Side-chain swaps in a minibinder against an Xcc1710-like protein

The target was an Xcc1710-like domain-containing protein from Alphaproteobacteria, and the sequence used may be a single domain of it.

Target sequence: MTIALRRDEAGSGPIVERIEGGGFRTQEHYFADGVMLTPRRAETWAGTHDAAMLDRAAIGQLLAIWGEGLPEFIVLGTGSTQIFPSGALRRALESEGIGLEIMDSRAAARAWSVLRAEDREIAALLLPLA

Starting design, a 64-residue minibinder: GDKYILAVFLGWDEERNLYRARIGIWKVINDDRLELQGRIQVFDEVPFTDESIIEAARGWLEAQ

This is the structural model for those sequences.
């Protein structure tokens, strides 16, 4: 039996409320072509939909909206299935002290909505499902 | 019946000295659509099992 049950909605900023039509719906907007998420904002992803083609420059777009400092790690949603990006990308991020958690985009959206409740300094890039 | 997916993150709450689970409860509407129903946080003196997590989510859903 649980000792305490409550809705945990601590913190502000975007969460994914719905996954539909290959895209993601936050409180404010629908992102058909993917979305970049930080604790403070959600922005349309305008880059490649193929996770294998992601490079450090592409991740720079996410870091540009992050602001000052760096996220602890990035949740990368790779589309309808899990696709591992290049080893070069992971090594580049690791050299900067940034972790990379790779999963399909449905799992990533679900993880993001829960992880935001913990007030962690994390970012996400969710590629569209198809 | 209705189908749900639970996104679960387990941890230890140092202040309370209790096990903690954060659970995102998603309703499966159809093959292409998932809807977040709620996010809950639960505590227990013992480690969570799949059954205890499911019971917590079900109890919350029934109370809605």

The site comprised the target's N-terminal loop, a strand from Glu17 to Glu20, and a helical stretch from Arg106 to Glu118. All structures and outcomes here were predicted by computation, and none was verified by measurement. Each trial applied one or two swaps to the working design, the best variant up to that point.

1. The first trial changed binder phenylalanine 9 to leucine. The ring, on the first strand, had rested against target Ala111, Val114 and Leu115. The variant scored far above the start and became the working design. Leu9 kept Val114 and Leu115 and traded Ala111 for Glu118, suggesting that a smaller hydrophobic side chain fitted this helix better.

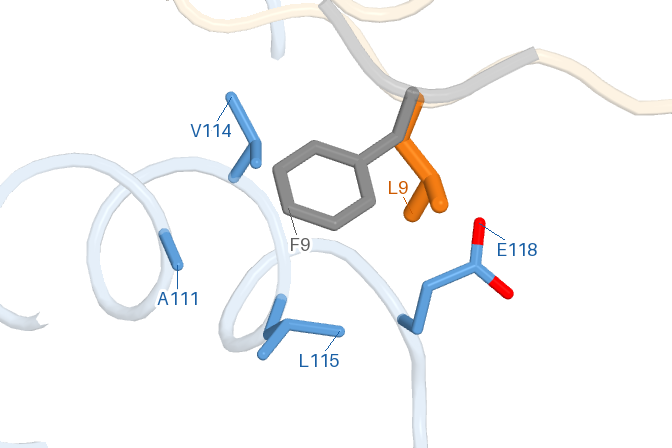
Phenylalanine 9 (gray) to leucine (orange), with target Ala111, Val114, Leu115 and Glu118 in blue. Here and below, any dashes link polar atoms that lie close in one sampled model; the text counts only contacts that most of the models share.

2. Two third-strand swaps came together, glutamate 35 to tryptophan and phenylalanine 43 to leucine. Glu35 had touched target Arg18, and Phe43 had made backbone hydrogen bonds with target Ile3 and Ala4. The calculation strongly disfavored the pair, and it was dropped. The binder could no longer be placed reliably, and neither swap could be blamed alone.

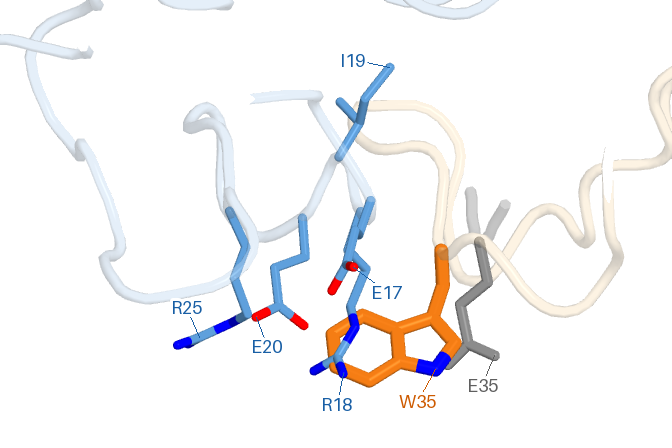
Glutamate 35 to tryptophan, overlaid on the earlier pose, with target Glu17 to Glu20 and Arg25.

3. Next came arginine 22 to threonine and aspartate 44 to serine. Arg22, on the second strand, had formed salt bridges with target Asp8 and Glu118 and touched Ala117, while Asp44 had met target Met1. This variant scored far above the working design, and both swaps were kept. Thr22 lay against target Val114 and hydrogen-bonded to Glu118, whereas Ser44 only grazed Thr2 and Ile3. Threonine's methyl and hydroxyl may have suited that partly oily, partly polar patch, though neither swap was tested separately.

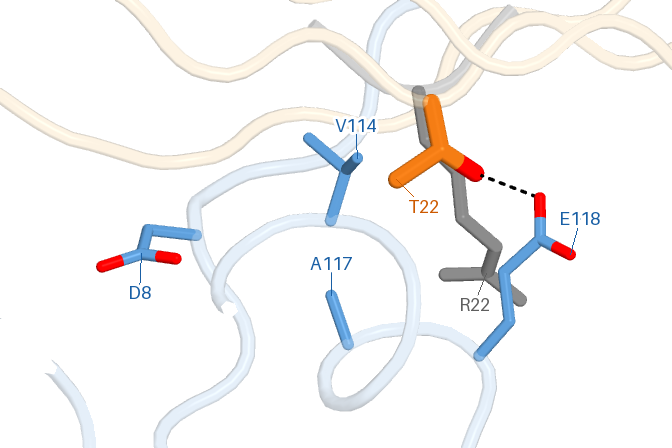
Arginine 22 to threonine, with target Asp8, Val114, Ala117 and Glu118.

4. This trial changed arginine 33 to tryptophan on the third strand. Arg33 had touched target Glu20 and sat near the similarly charged Arg18. The variant scored about level with the working design and was not kept. Trp33 still touched Glu20, so removing the charge repulsion with a bulky neutral residue apparently offered no net gain.

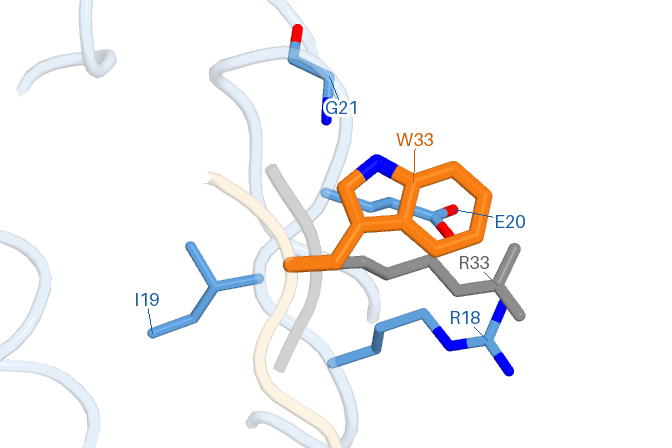
Arginine 33 to tryptophan, with target Arg18, Ile19, Glu20 and Gly21.

5. Swapping glycine 38 to asparagine added a side chain at a third-strand position with no lasting target contact. The calculation had no real preference, and glycine stayed. Asn38 found no steady partner either, which probably explained the result.

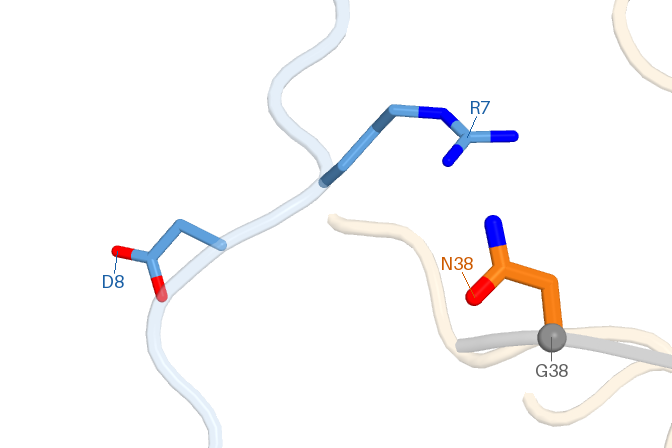
Glycine 38 to asparagine, with target Arg7 and Asp8.

6. The next swap was tryptophan 26 to glutamine, on the second strand. The indole ring had lain against target Val16, Glu17, Ile19 and Arg110. Glutamine scored far below tryptophan and was discarded. No dependable arrangement of the complex emerged, plausibly because a small amide could not replace a broad ring spanning the target's strand and helix.

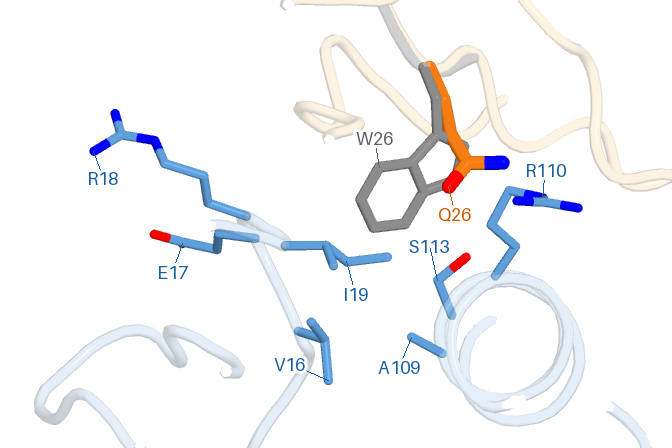
Tryptophan 26 to glutamine, overlaid on the earlier pose, with target Val16 to Ile19 and Arg110.

7. Changing tryptophan 26 to tyrosine put a different aromatic residue among the same neighbors. It was heavily disfavored, so Trp26 remained. Tyr26 touched target Arg110 and hydrogen-bonded to Ser113 but lost Val16, Glu17 and Ile19. A single ring seemed too small to cover the patch.

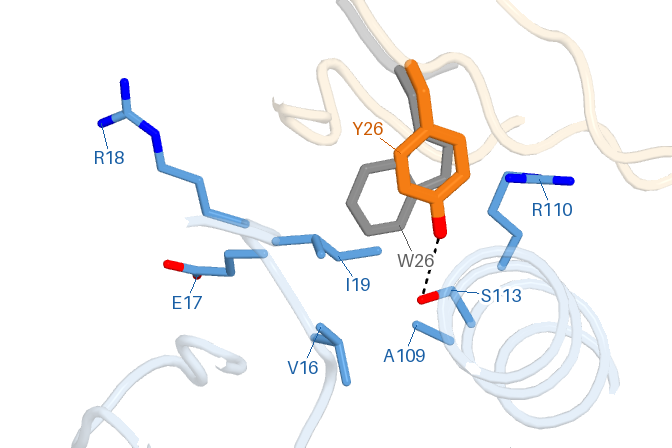
Tryptophan 26 to tyrosine, with target Val16 to Ile19, Arg110 and Ser113.

8. This trial combined tryptophan 26 to arginine with phenylalanine 43 to threonine. Trp26 had bridged the target's strand and helix, and the Phe43 backbone had bonded to target Ala4. The pair scored far below the working design and was set aside. Its placement on the target was uncertain. Losing the indole could have sufficed, and a positive charge near target Arg110 may have hurt, but the share of Thr43 was unknown.

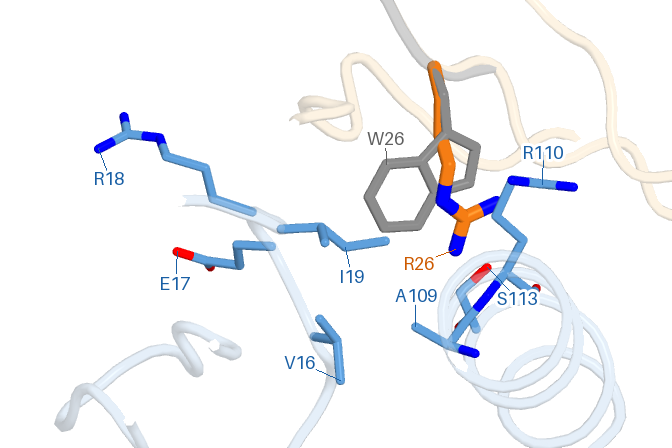
Tryptophan 26 to arginine, overlaid on the earlier pose, with target Val16 to Ile19 and Arg110.

9. Alanine 7 to valine was tried with serine 52 to threonine. Ala7, on the first strand, had touched target Arg110 and Val114, while Ser52, in the binder's helix, had no regular target partner. The calculation disfavored the variant, and neither swap was kept. Val7 met the same two residues, and Thr52 brushed target Ile3. Crowding at position 7 was possible, but the contacts did not explain the loss.

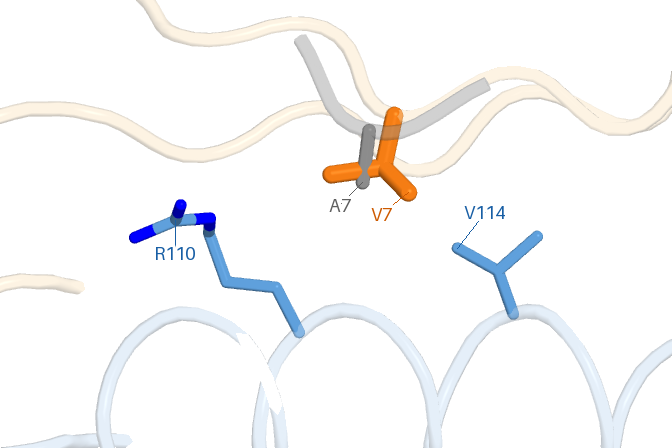
Alanine 7 to valine, with target Arg110 and Val114.

10. Swapping glutamate 35 to valine replaced a residue that had formed a salt bridge with target Arg18. The two versions scored about alike, and Glu35 stayed. Val35 leaned on Arg18, so nonpolar contact apparently served as well as the charge pair.

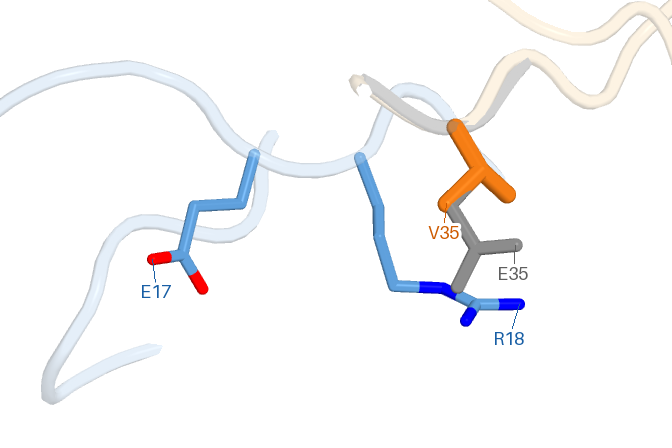
Glutamate 35 to valine, with target Glu17 and Arg18.

11. Leucine 9 to phenylalanine was paired with glutamine 41 to glutamate. Leu9 had contacted target Val114, Leu115 and Glu118, while Gln41, on the third strand, had skimmed Leu5, Arg6, Ala117 and Glu118. The combination was strongly disfavored and dropped. Phe9 lost Val114. Glu41 gained a backbone bond to target Leu5 and a salt bridge with Arg7, but sat near the negative Glu118. The first trial cast suspicion on phenylalanine, although repulsion may have contributed.

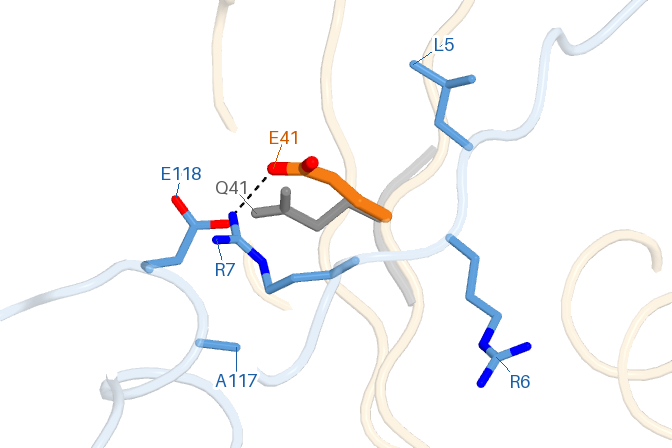
Glutamine 41 to glutamate, with target Leu5, Arg6, Arg7, Ala117 and Glu118.

12. Changing arginine 33 to aspartate reversed the charge of the residue that had touched target Glu20 and lain near Arg18. The calculation favored this swap, and it entered the working design. Asp33 touched target Ile19 and Glu20 and hydrogen-bonded to the Gly21 backbone. Binder Leu34 gained target Arg110, while binder Trp26 lost Glu17 and Ile19. Since tryptophan had removed the positive charge without benefit, the gain likely came from the new hydrogen bond or the negative charge.

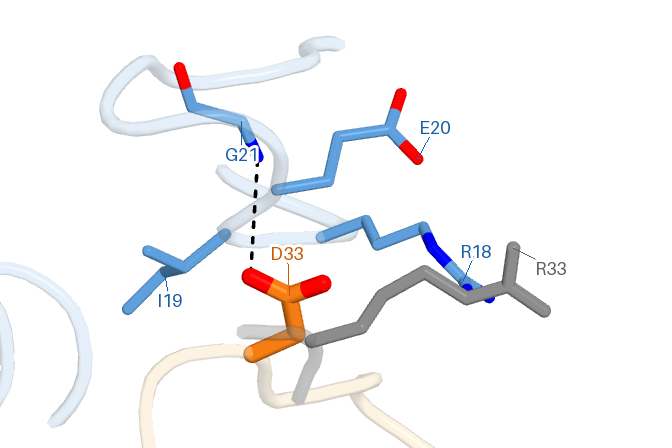
Arginine 33 to aspartate, with target Arg18, Ile19, Glu20 and Gly21.

13. In the adjoining loop, the swap was aspartate 32 to alanine. Asp32 had made only glancing contact with target Ile19, Arg106 and Leu129. The variant scored on a par with the working design and was not adopted. Ala32 grazed the same residues, suggesting a peripheral position.

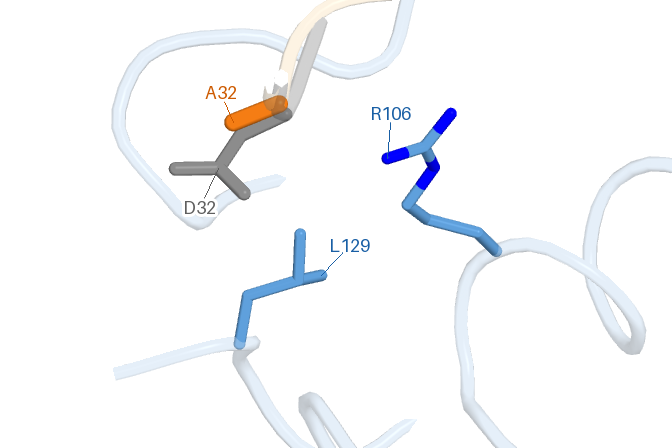
Aspartate 32 to alanine, with target Arg106 and Leu129.

14. Glycine 59 to glutamine altered the binder's helix where it had just reached target Arg6. The swap was neither favored nor disfavored, and glycine remained. Gln59 held no stable contact with the target, so the added atoms presumably contributed little.

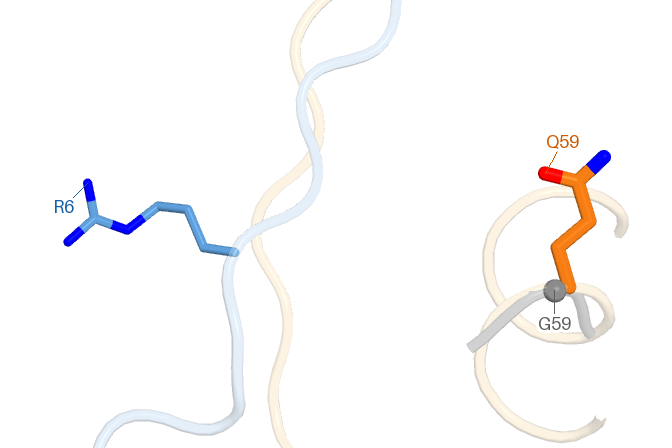
Glycine 59 to glutamine, with target Arg6.

15. Another third-strand trial changed leucine 36 to histidine. Leu36 had rested on target Glu17 and paired with its backbone. Histidine scored about the same and was not carried forward. It preserved those contacts, touched target Ile15 and hydrogen-bonded to Ser113. Meanwhile binder Trp26 gained target Ala109, and binder Ala7 lost Val114. The backbone pairing, common to both variants, may have mattered more than the side chain.

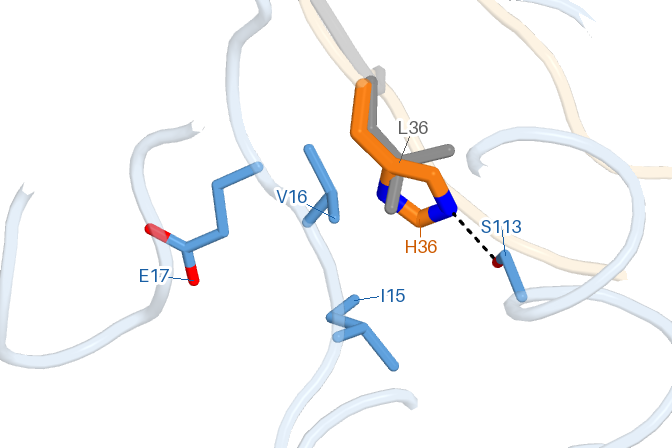
Leucine 36 to histidine, with target Ile15, Val16, Glu17 and Ser113.

16. Glutamate 35 to lysine reversed the charge of the residue salt-bridged to target Arg18. The calculation was essentially indifferent, and Glu35 was retained. Lys35 lay against Arg18 despite their like charges. Binder Asp33 took up a salt bridge with Arg18, perhaps compensating, although it also came near the negative charge of target Glu20.

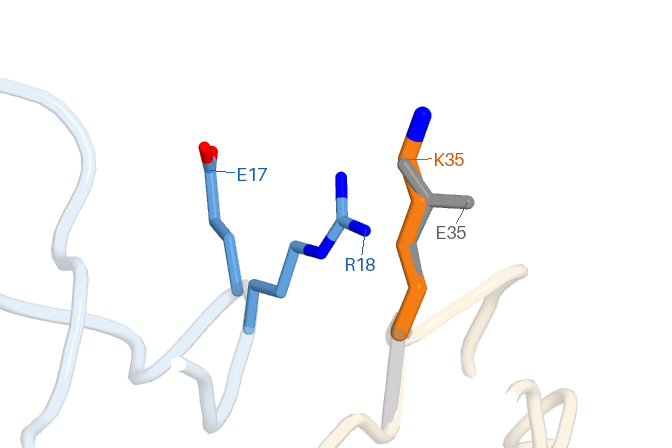
Glutamate 35 to lysine, with target Glu17 and Arg18.

The best design overall came from trial 12 and scored far above the start, with a confidently predicted interface. It carried phenylalanine 9 to leucine, arginine 22 to threonine, arginine 33 to aspartate and aspartate 44 to serine.

Final sequence: GDKYILAVLLGWDEERNLYRATIGIWKVINDDDLELQGRIQVFSEVPFTDESIIEAARGWLEAQ

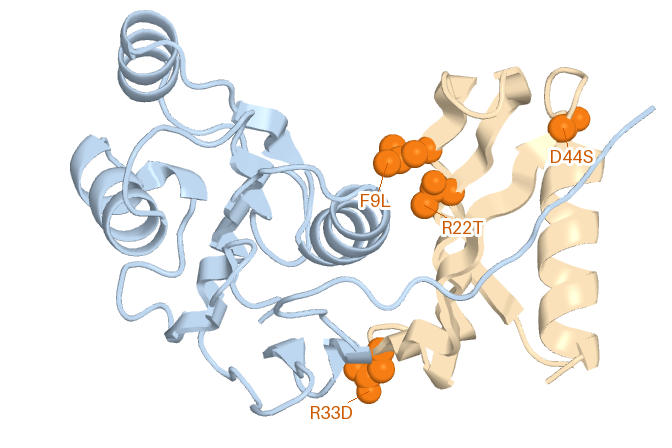
The final complex, with the target pale blue, the binder pale orange and the side chains that differ from the start as orange spheres.

Against this target, the predictions favored tryptophan at binder position 26, covering target Val16 and Arg110, and modest side chains facing the helix around Val114. These were leucine at 9 and, on evidence from paired swaps only, alanine at 7 and threonine at 22. They also favored aspartate at 33, a short hydrogen-bond acceptor within reach of the target's Gly21 backbone. The modelled interface further rested on binder Leu34 and Leu36 pairing with the backbone of the target strand, binder Arg20 forming a salt bridge with Glu118, and binder Arg39 bonding to the Ser113 backbone.

Single swaps at binder positions 32, 35, 36, 38 and 59 made little difference. The predictions argued against replacing Trp26 or putting phenylalanine at 9. Less certainly, because these came only in pairs, they also argued against valine at 7, threonine at 52, tryptophan at 35, glutamate at 41 and the loss of Phe43.